Engineer: The target is an HD/PDEase domain-containing protein: MNQNDIIQKTVDFIKQEFGDDSSGHDWWHIYRVWKNAIAIWEREQADRFIVELAALLHDLDDWKFNESGDETPRRAIAWMESCGVEPQTIQAVRDIIMNVSFKGAQVENKMKTLEGFIVQDADRLDAIGAIGIGRAFAYGGYKNRPMHNPEAEKQMHATFEEYKNSKSATINHFYEKLLLLKYKMNTATAKKIAEGRHEVMLRFLQQFMLEWEGKDLE

The starting minibinder is: QPLSPEQRIMVLFAALRATGGKVTDAMRAKLARLTPEQFDPVMAYIIQNGDNLDRFLDDFFDRRRR

In silico complex, binder last:
């Protein structure tokens, strides 16, 4: 079975494994991450097979496996073994999956390979731009978060604990994370893609605030 | 397309908090004087470095003395 056949089987497998999920972790998120990864790969010198496998399989083992204390992506490994993927390719994909997830604001990024940087960038790109805006509000709605809390300026004078406890609004998430992501891209290609997606978010926020006050006269 | 002054401050504070930095009153005054063109270089510095921001800002504002 050649590499293209393995990728197609992996696509079909992942589509079957992921059902509907209003949190933004569904097949279509994985599809967009896979497409972002290919777009970056086209301008980088990396192993396409490793990039595509890691992108398609990165969410298979549930981002909550920390509860078990075992971060090994066992389902991804078993799938690649069933496809006859070579052991050293399985190891490379395993290491990418283990390091793609955000581990905390203070934790050093342990990603070691260009393939891993591509997949990490591809995943982050799906959080920004037009799709990222849609995902942020869909997730916020699912979590019963308000869209916007106009008291944000008062939060600048509050203690850190008061600010932390009041940051439930979806608009706060833009300032706290989404507008920072273009600066956190690893590859030059992802930085370029992120510029366009970042600009979409800036234009959205400007218009959103005008509409909130009924001041969009142009 | 540029963020409002208030929005710029919110993003800069969020970046400092995400990198473990703290904002002094002196630093707030420096950050409040940033032009829109100066925003991206300062944001990139904060994201990559986190500390030494006061020194970076002093150098950043001083480069026009020559």
């Amino acid at each position: 079975m050649n590499q293209n056949d393995i990728i197609q089987k992996t696509v079909d497998f992942i589509k079957q494994e992921f059902g509907d999920d209003s949190s933004g972790h569904d097949w279509w998120h994985i599809y967009r991450v896979w497409k972002n990864a290919i777009a970056i790969w086209e301008r980088e010198q990396a192993d396409r097979f490793i990039v595509e496998l890691a992108a398609l399989l990165h969410d298979l083992d549930d981002w909550k496996f920390n509860e078990s204390g075992d971060e090994t992506p066992r389902r991804a490994i078993a799938w690649m073994e069933s496809c006859g993927v070579e052991p050293q390719t399985i190891q490379a994909v395993r290491d990418i999956i283990m390091n793609v997830s955000f581990k905390g604001a203070q934790v050093e990024n342990k990603m070691k390979t260009l393939e891993g940087f591509i997949v990490q960038d591809a995943d982050r790109l799906d959080a920004i731009g037009a799709i990222g805006i849609g995902r942020a509000f869909a997730y916020g709605g699912y979590k019963n978060r308000p869209m916007h809390n106009p008291e944000a300026e008062k939060q600048m004078h509050a203690t850190f604990e008061e600010y932390k406890n009041s940051k439930s609004a979806t608009i706060n998430h833009f300032y706290e994370k989404l507008l920072l992501l273009k600066y956190k891209m690893n590859t030059a290609t992802a930085k370029k893609i992120a510029e366009g997606r970042h600009e979409v978010m800036l234009r959205f926020l400007q218009q959103f605030m005008l509409e909130w006050e009924g001041k969009d006269l142009e | 397309q540029p963020l409002s002054p208030e929005q710029r401050i919110m993003v800069l504070f969020a970046a400092l908090r995400a990198t473990g930095g703290k904002v002094t009153d002196a630093m707030r005054a420096k950050l409040a004087r940033l032009t829109p063109e100066q925003f991206d270089p300062v944001m990139a510095y904060i994201i990559q470095n986190g500390d030494n921001l006061d020194r970076f800002l002093d150098d950043f504002f001083d480069r026009r003395r020559r």

Where do they meet?

Analyst: The binder's first helix lies against target Met156, Tyr175, Glu176 and Leu180, while its third covers Tyr183. Residues numbered above 100 are always the target's here. The structures are computed, so every binding effect is a prediction rather than a measurement.

Engineer: Imagine changing only proline 2 to leucine. How does affinity compare?

Analyst: Predicted affinity is higher, making this the parent, the design we build on. In the opening loop, a backbone hydrogen bond to target Gln206 gives way to packing against Leu202 and Arg203, which plausibly buries more nonpolar surface.

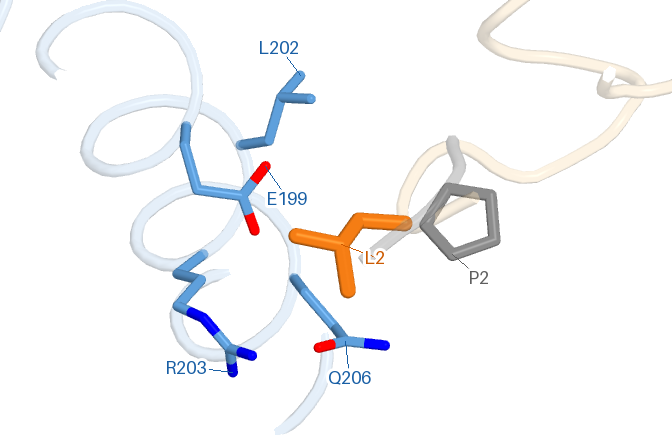
Proline 2 to leucine near target Leu202, Arg203 and Gln206, with the old side chain gray, the new orange and target residues blue. Each close-up shows one of several predicted models, with close polar atoms joined by dashes; the text goes by what most predictions agree on, which may be fewer bonds.

Engineer: Do methionine 10 to leucine and asparagine 49 to glycine damage the interface?

Analyst: No, predicted binding benefits, and both carry forward. On the first helix, Leu10 keeps methionine's contacts with target Glu153, Met156, His157 and Tyr175, while loop position 49 makes no lasting contact either way. The contacts don't explain the gain, and neither replacement can be credited alone.

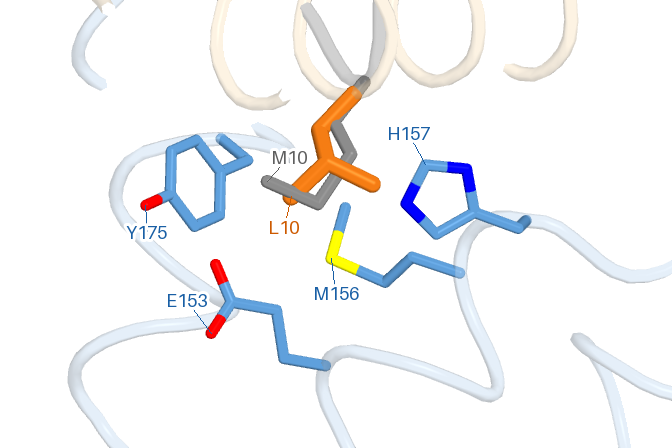
Methionine 10 to leucine beside target Glu153, Met156, His157 and Tyr175.

Engineer: Would valine 11 to leucine make binding worse or better?

Analyst: Worse, by prediction, so the parent stays. Both side chains reach from the first helix to target Tyr175 and Leu179. The larger leucine may fit that space less comfortably.

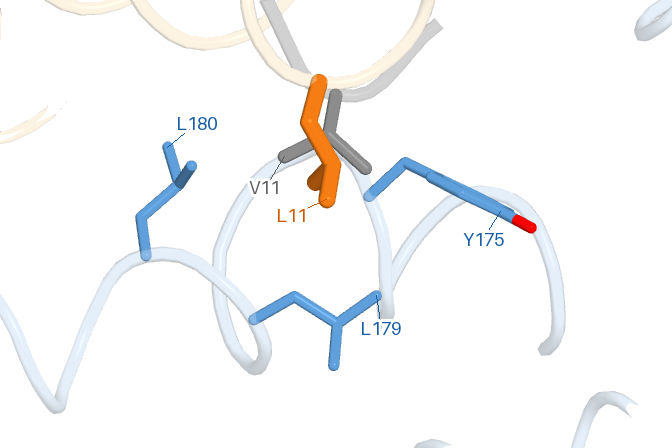
Valine 11 to leucine beside target Tyr175, Leu179 and Leu180.

Engineer: Suppose we change glutamine 7 to tyrosine and isoleucine 9 to threonine. What happens to affinity?

Analyst: It is expected to fall. The binder sits differently: position 7 leaves target Tyr175 to hydrogen-bond with Glu199 and touch Leu202. Position 9, formerly grazing His157, hydrogen-bonds with Glu153 and meets Tyr175. The new bonds apparently don't compensate for the rearrangement.

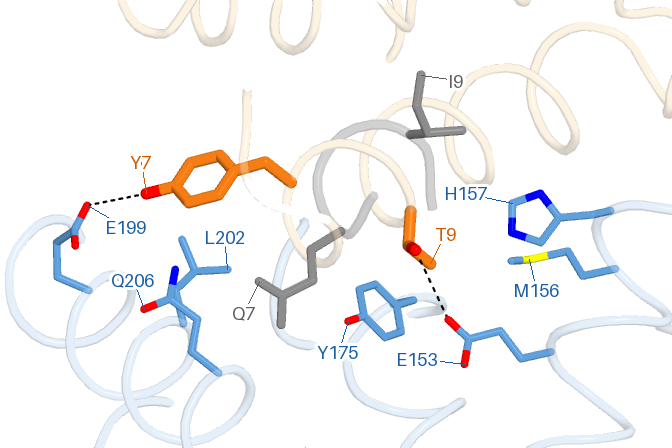
Glutamine 7 to tyrosine and isoleucine 9 to threonine near target Glu153, Tyr175 and Glu199, with the old binder overlaid on the new pose.

Engineer: Does a round with alanine 18 to glutamate and phenylalanine 60 to alanine harm binding?

Analyst: No, modelled binding improves, and this becomes the parent. Ala18 only skims the target, whereas Glu18 forms a salt bridge with Lys184. That charge pairing is a plausible cause, but the fourth-helix replacement at 60 could contribute despite lacking steady contact.

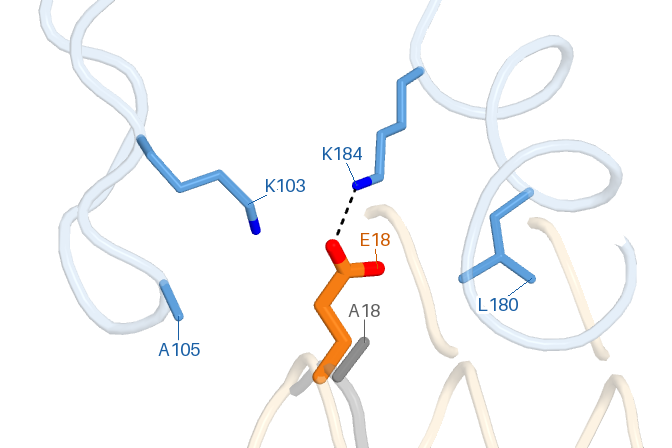
Alanine 18 to glutamate near target Ala105, Leu180 and Lys184.

Engineer: Would leucine 2 to proline with valine 11 to glutamine help or hurt?

Analyst: It hurts predicted binding greatly. Position 2 loses its packing against target Leu202 and Arg203. Gln11 keeps valine's partners and hydrogen-bonds to the Tyr175 backbone, but burying a polar amide there may be costly.

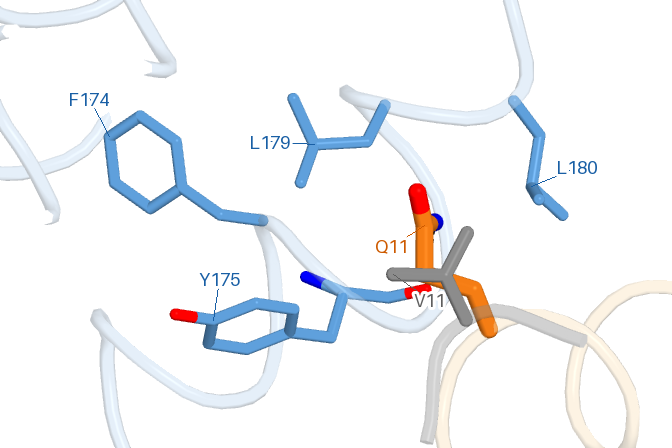
Valine 11 to glutamine beside target Tyr175 and Leu179.

Engineer: Picture the parent with alanine 29 to glutamate and alanine 32 to proline. How does affinity compare?

Analyst: Computed affinity is roughly unchanged, so neither is kept. These second-helix positions don't engage the target before or after. Elsewhere, binder Arg17 loses its hydrogen bonds to the target backbone, perhaps offset by new packing against Phe160.

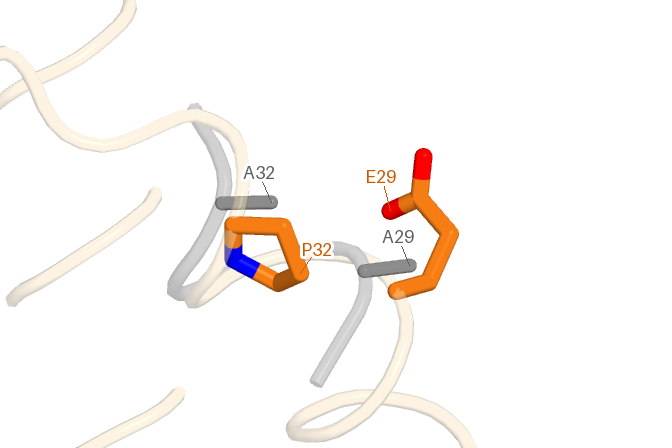
Alanine 29 to glutamate and alanine 32 to proline, with no target residue close enough to draw.

Engineer: Do glutamine 48 to histidine and aspartate 51 to glutamate weaken the interface?

Analyst: No, binding is expected to hold, and the parent stays. On the third helix, position 48 goes from brushing target Tyr183 to hydrogen-bonding with its backbone, without evident benefit. Loop position 51 remains unengaged.

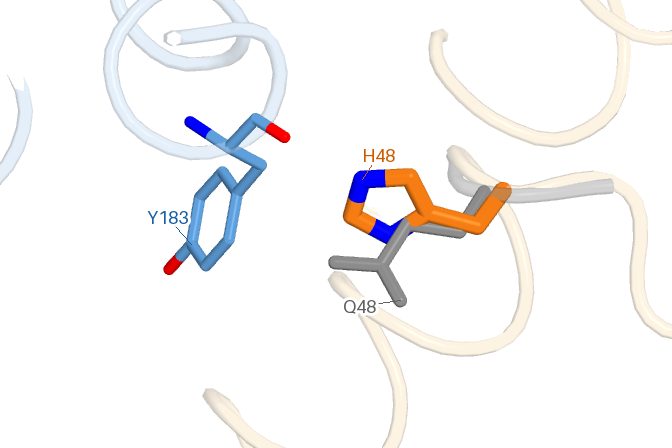
Glutamine 48 to histidine beside target Tyr183.

Engineer: Is binding better or worse with alanine 14 to asparagine and alanine 15 to valine?

Analyst: Far worse, as predicted. Asn14 adds target Tyr175 to its Glu176 contact, and Val15 presses against Ala105 and Leu180, where alanine only grazes the latter. However, the Glu18 salt bridge disappears, and binder Leu10 and Phe13 leave His157. The added bulk may unseat the helix.

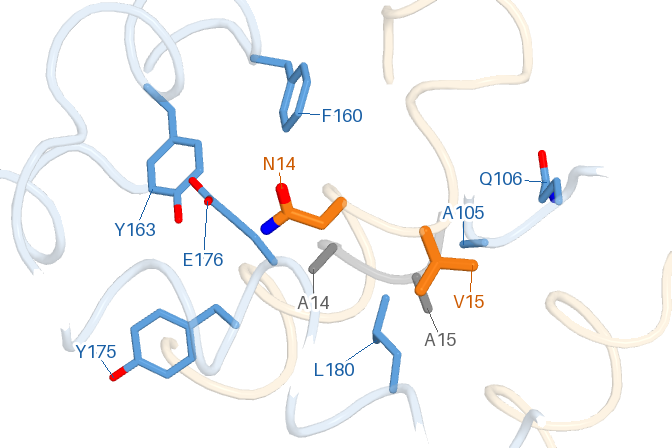
Alanine 14 to asparagine and alanine 15 to valine near target Ala105, Tyr175, Glu176 and Leu180.

Engineer: Imagine leucine 3 to valine alongside valine 11 to threonine. Where does affinity land?

Analyst: Far below the parent's, in the prediction. Loop position 3 moves from target Leu202 to Gln206 and Met209. Thr11 only skims Tyr175 and Leu179, and binder Leu10 loses much of its original packing. Threonine's hydroxyl may suit this nonpolar patch poorly, though either replacement could be responsible.

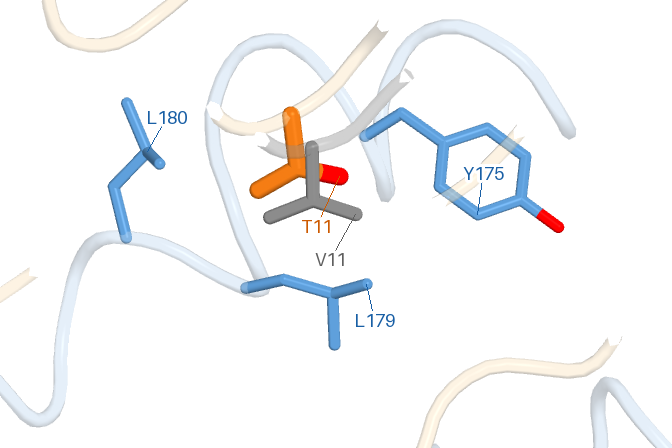
Valine 11 to threonine beside target Tyr175, Leu179 and Leu180.

Engineer: Can you tell me whether proline 5 to leucine damages the interface?

Analyst: Predicted binding holds level, and the parent is retained. At the start of the first helix, neither residue has a steady target partner, so leucine presumably has nothing to grip.

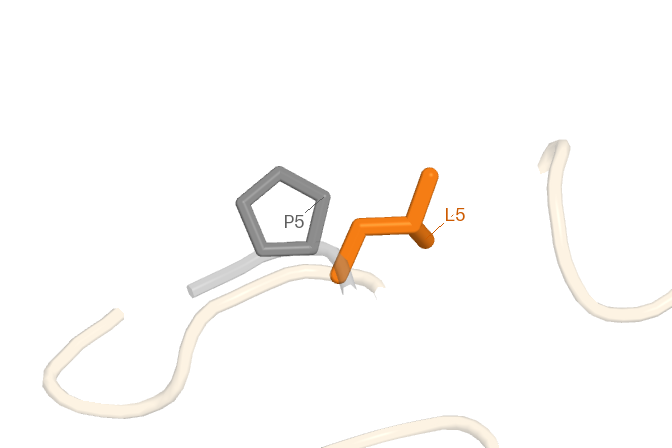
Proline 5 to leucine, with no target residue near enough to show.

Engineer: Would alanine 14 to arginine with aspartate 25 to glutamate be worse or better?

Analyst: Worse for computed binding. Arg14 keeps target Glu176, bonds to its backbone and reaches Leu180, but binder Phe13 loses His157 and Arg17 loses its bonds to Met156 and Ala158. Position 25 gives up a faint touch on Thr159. Again, local gains seem to cost neighboring contacts.

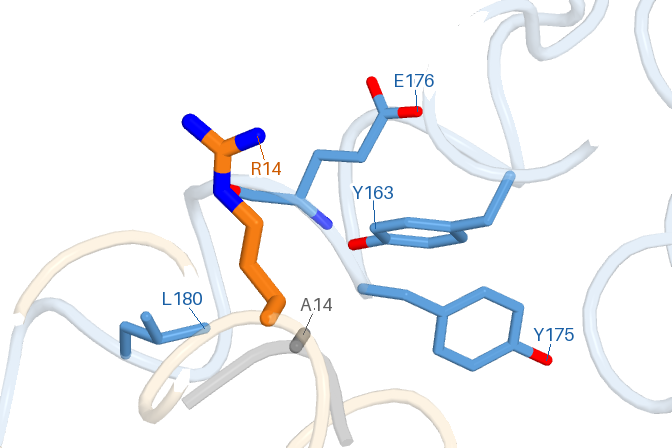
Alanine 14 to arginine near target Glu176 and Leu180.

Engineer: Suppose a round changes valine 11 to alanine and aspartate 40 to serine. How does affinity compare?

Analyst: Predicted affinity is far lower, and the binder cannot be placed reliably. In the parent, Val11 rests against target Tyr175 and Leu179, while Asp40 salt-bridges Lys182 and hydrogen-bonds to Tyr183. Trimming both may loosen the first and third helices together.

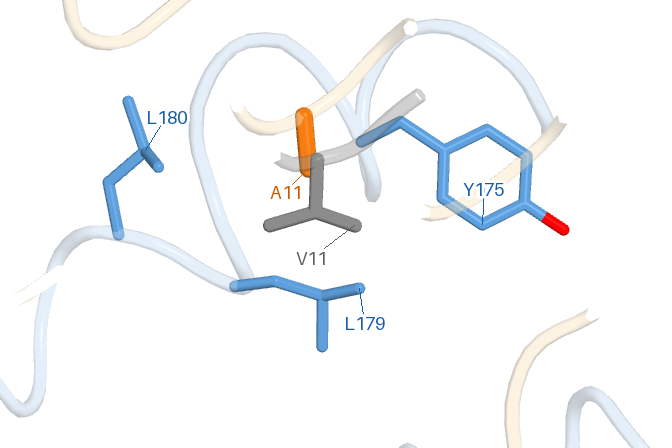
Valine 11 to alanine near target Tyr175, Leu179 and Leu180.

Engineer: Do phenylalanine 39 to tryptophan and aspartate 40 to isoleucine harm the interface?

Analyst: Yes, binding is expected to suffer badly, with no trustworthy bound arrangement. Isoleucine cannot replace aspartate's charge pairing with target Lys182. Phe39 only brushes Tyr183, but the larger tryptophan could also disturb the third helix.

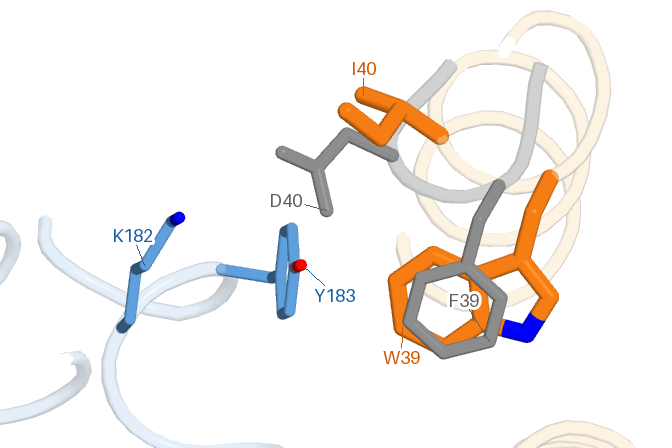
Phenylalanine 39 to tryptophan and aspartate 40 to isoleucine near target Lys182 and Tyr183.

Engineer: Would phenylalanine 13 to alanine and alanine 14 to tryptophan improve or worsen binding?

Analyst: They worsen modelled binding. Ala13 lacks the ring that meets target His157. Trp14 reaches beyond Glu176 to Tyr163 and Tyr175, but binder Arg17 loses Tyr163 and Asp40 loses its salt bridge. Moving the aromatic bulk may disturb the wider fit.

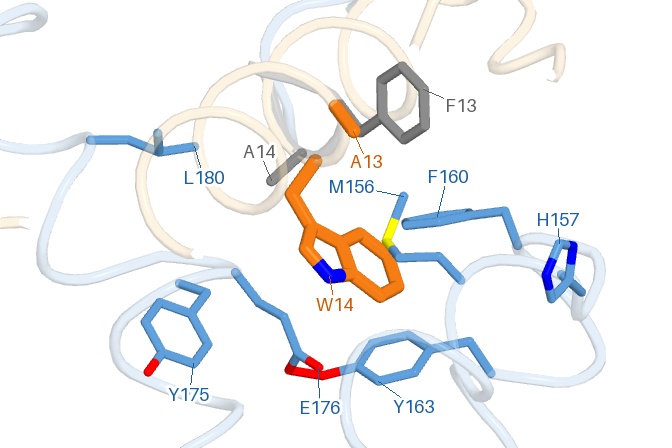
Phenylalanine 13 to alanine and alanine 14 to tryptophan near target His157, Tyr163, Tyr175 and Glu176.

Engineer: Imagine leucine 2 to phenylalanine with alanine 15 to isoleucine. What becomes of affinity?

Analyst: It is predicted to drop sharply. Position 2 leaves target Leu202 and Arg203, position 15 leaves Leu180, and neither finds a stable partner. The binder shifts, separating its Leu3 from Leu202 and its Gln7 from Tyr175, possibly because the larger side chains don't fit.

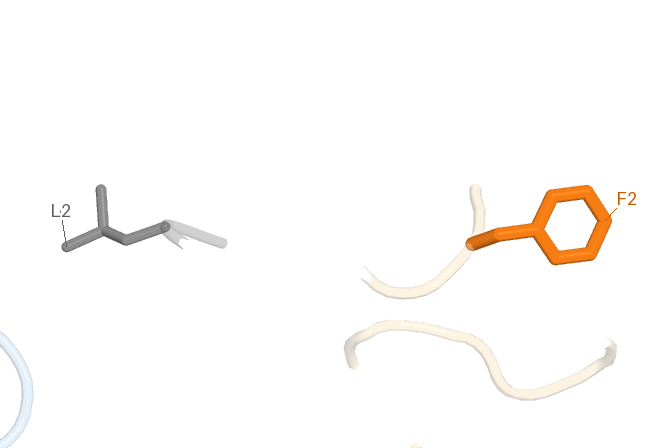
Leucine 2 to phenylalanine, with the old binder overlaid on the new pose and no target residue close enough to draw.

Engineer: Which design comes out best?

Analyst: The one combining proline 2 to leucine, methionine 10 to leucine, alanine 18 to glutamate, asparagine 49 to glycine and phenylalanine 60 to alanine. It is predicted to bind far better than the start: QLLSPEQRILVLFAALRETGGKVTDAMRAKLARLTPEQFDPVMAYIIQGGDNLDRFLDDAFDRRRR

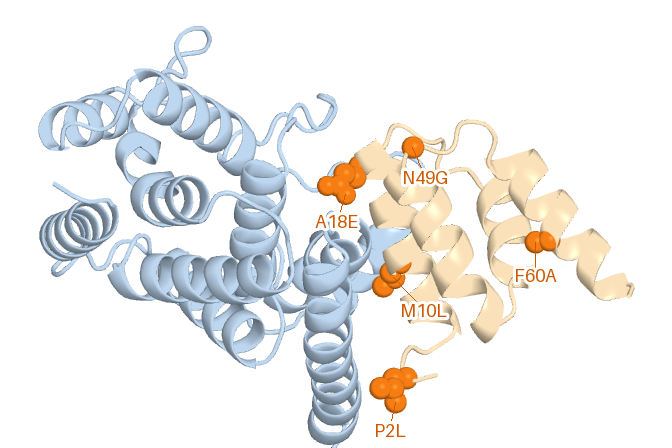
The final complex, with the target pale blue, the binder pale orange and side chains differing from the start as orange spheres.

Engineer: What does this target want from a binder?

Analyst: The predictions favor closely fitted nonpolar side chains: binder Leu2 and Leu3 against target Leu202, Leu10 and Val11 around Tyr175, Ile9 and Phe13 against His157, and Met43 and Ile47 over Tyr183.

They also favor matched polar partners: Gln7 for Tyr175, Arg17 and Arg28 for the target backbone from Met156 to Ala158, and acidic residues at 18 and 40 for Lys184 and Lys182.

They argue against replacing Val11, enlarging Ala14 or Ala15, or removing Asp40's charge, although among those changes only leucine at 11 appears on its own. An added contact is a poor trade when it displaces established ones.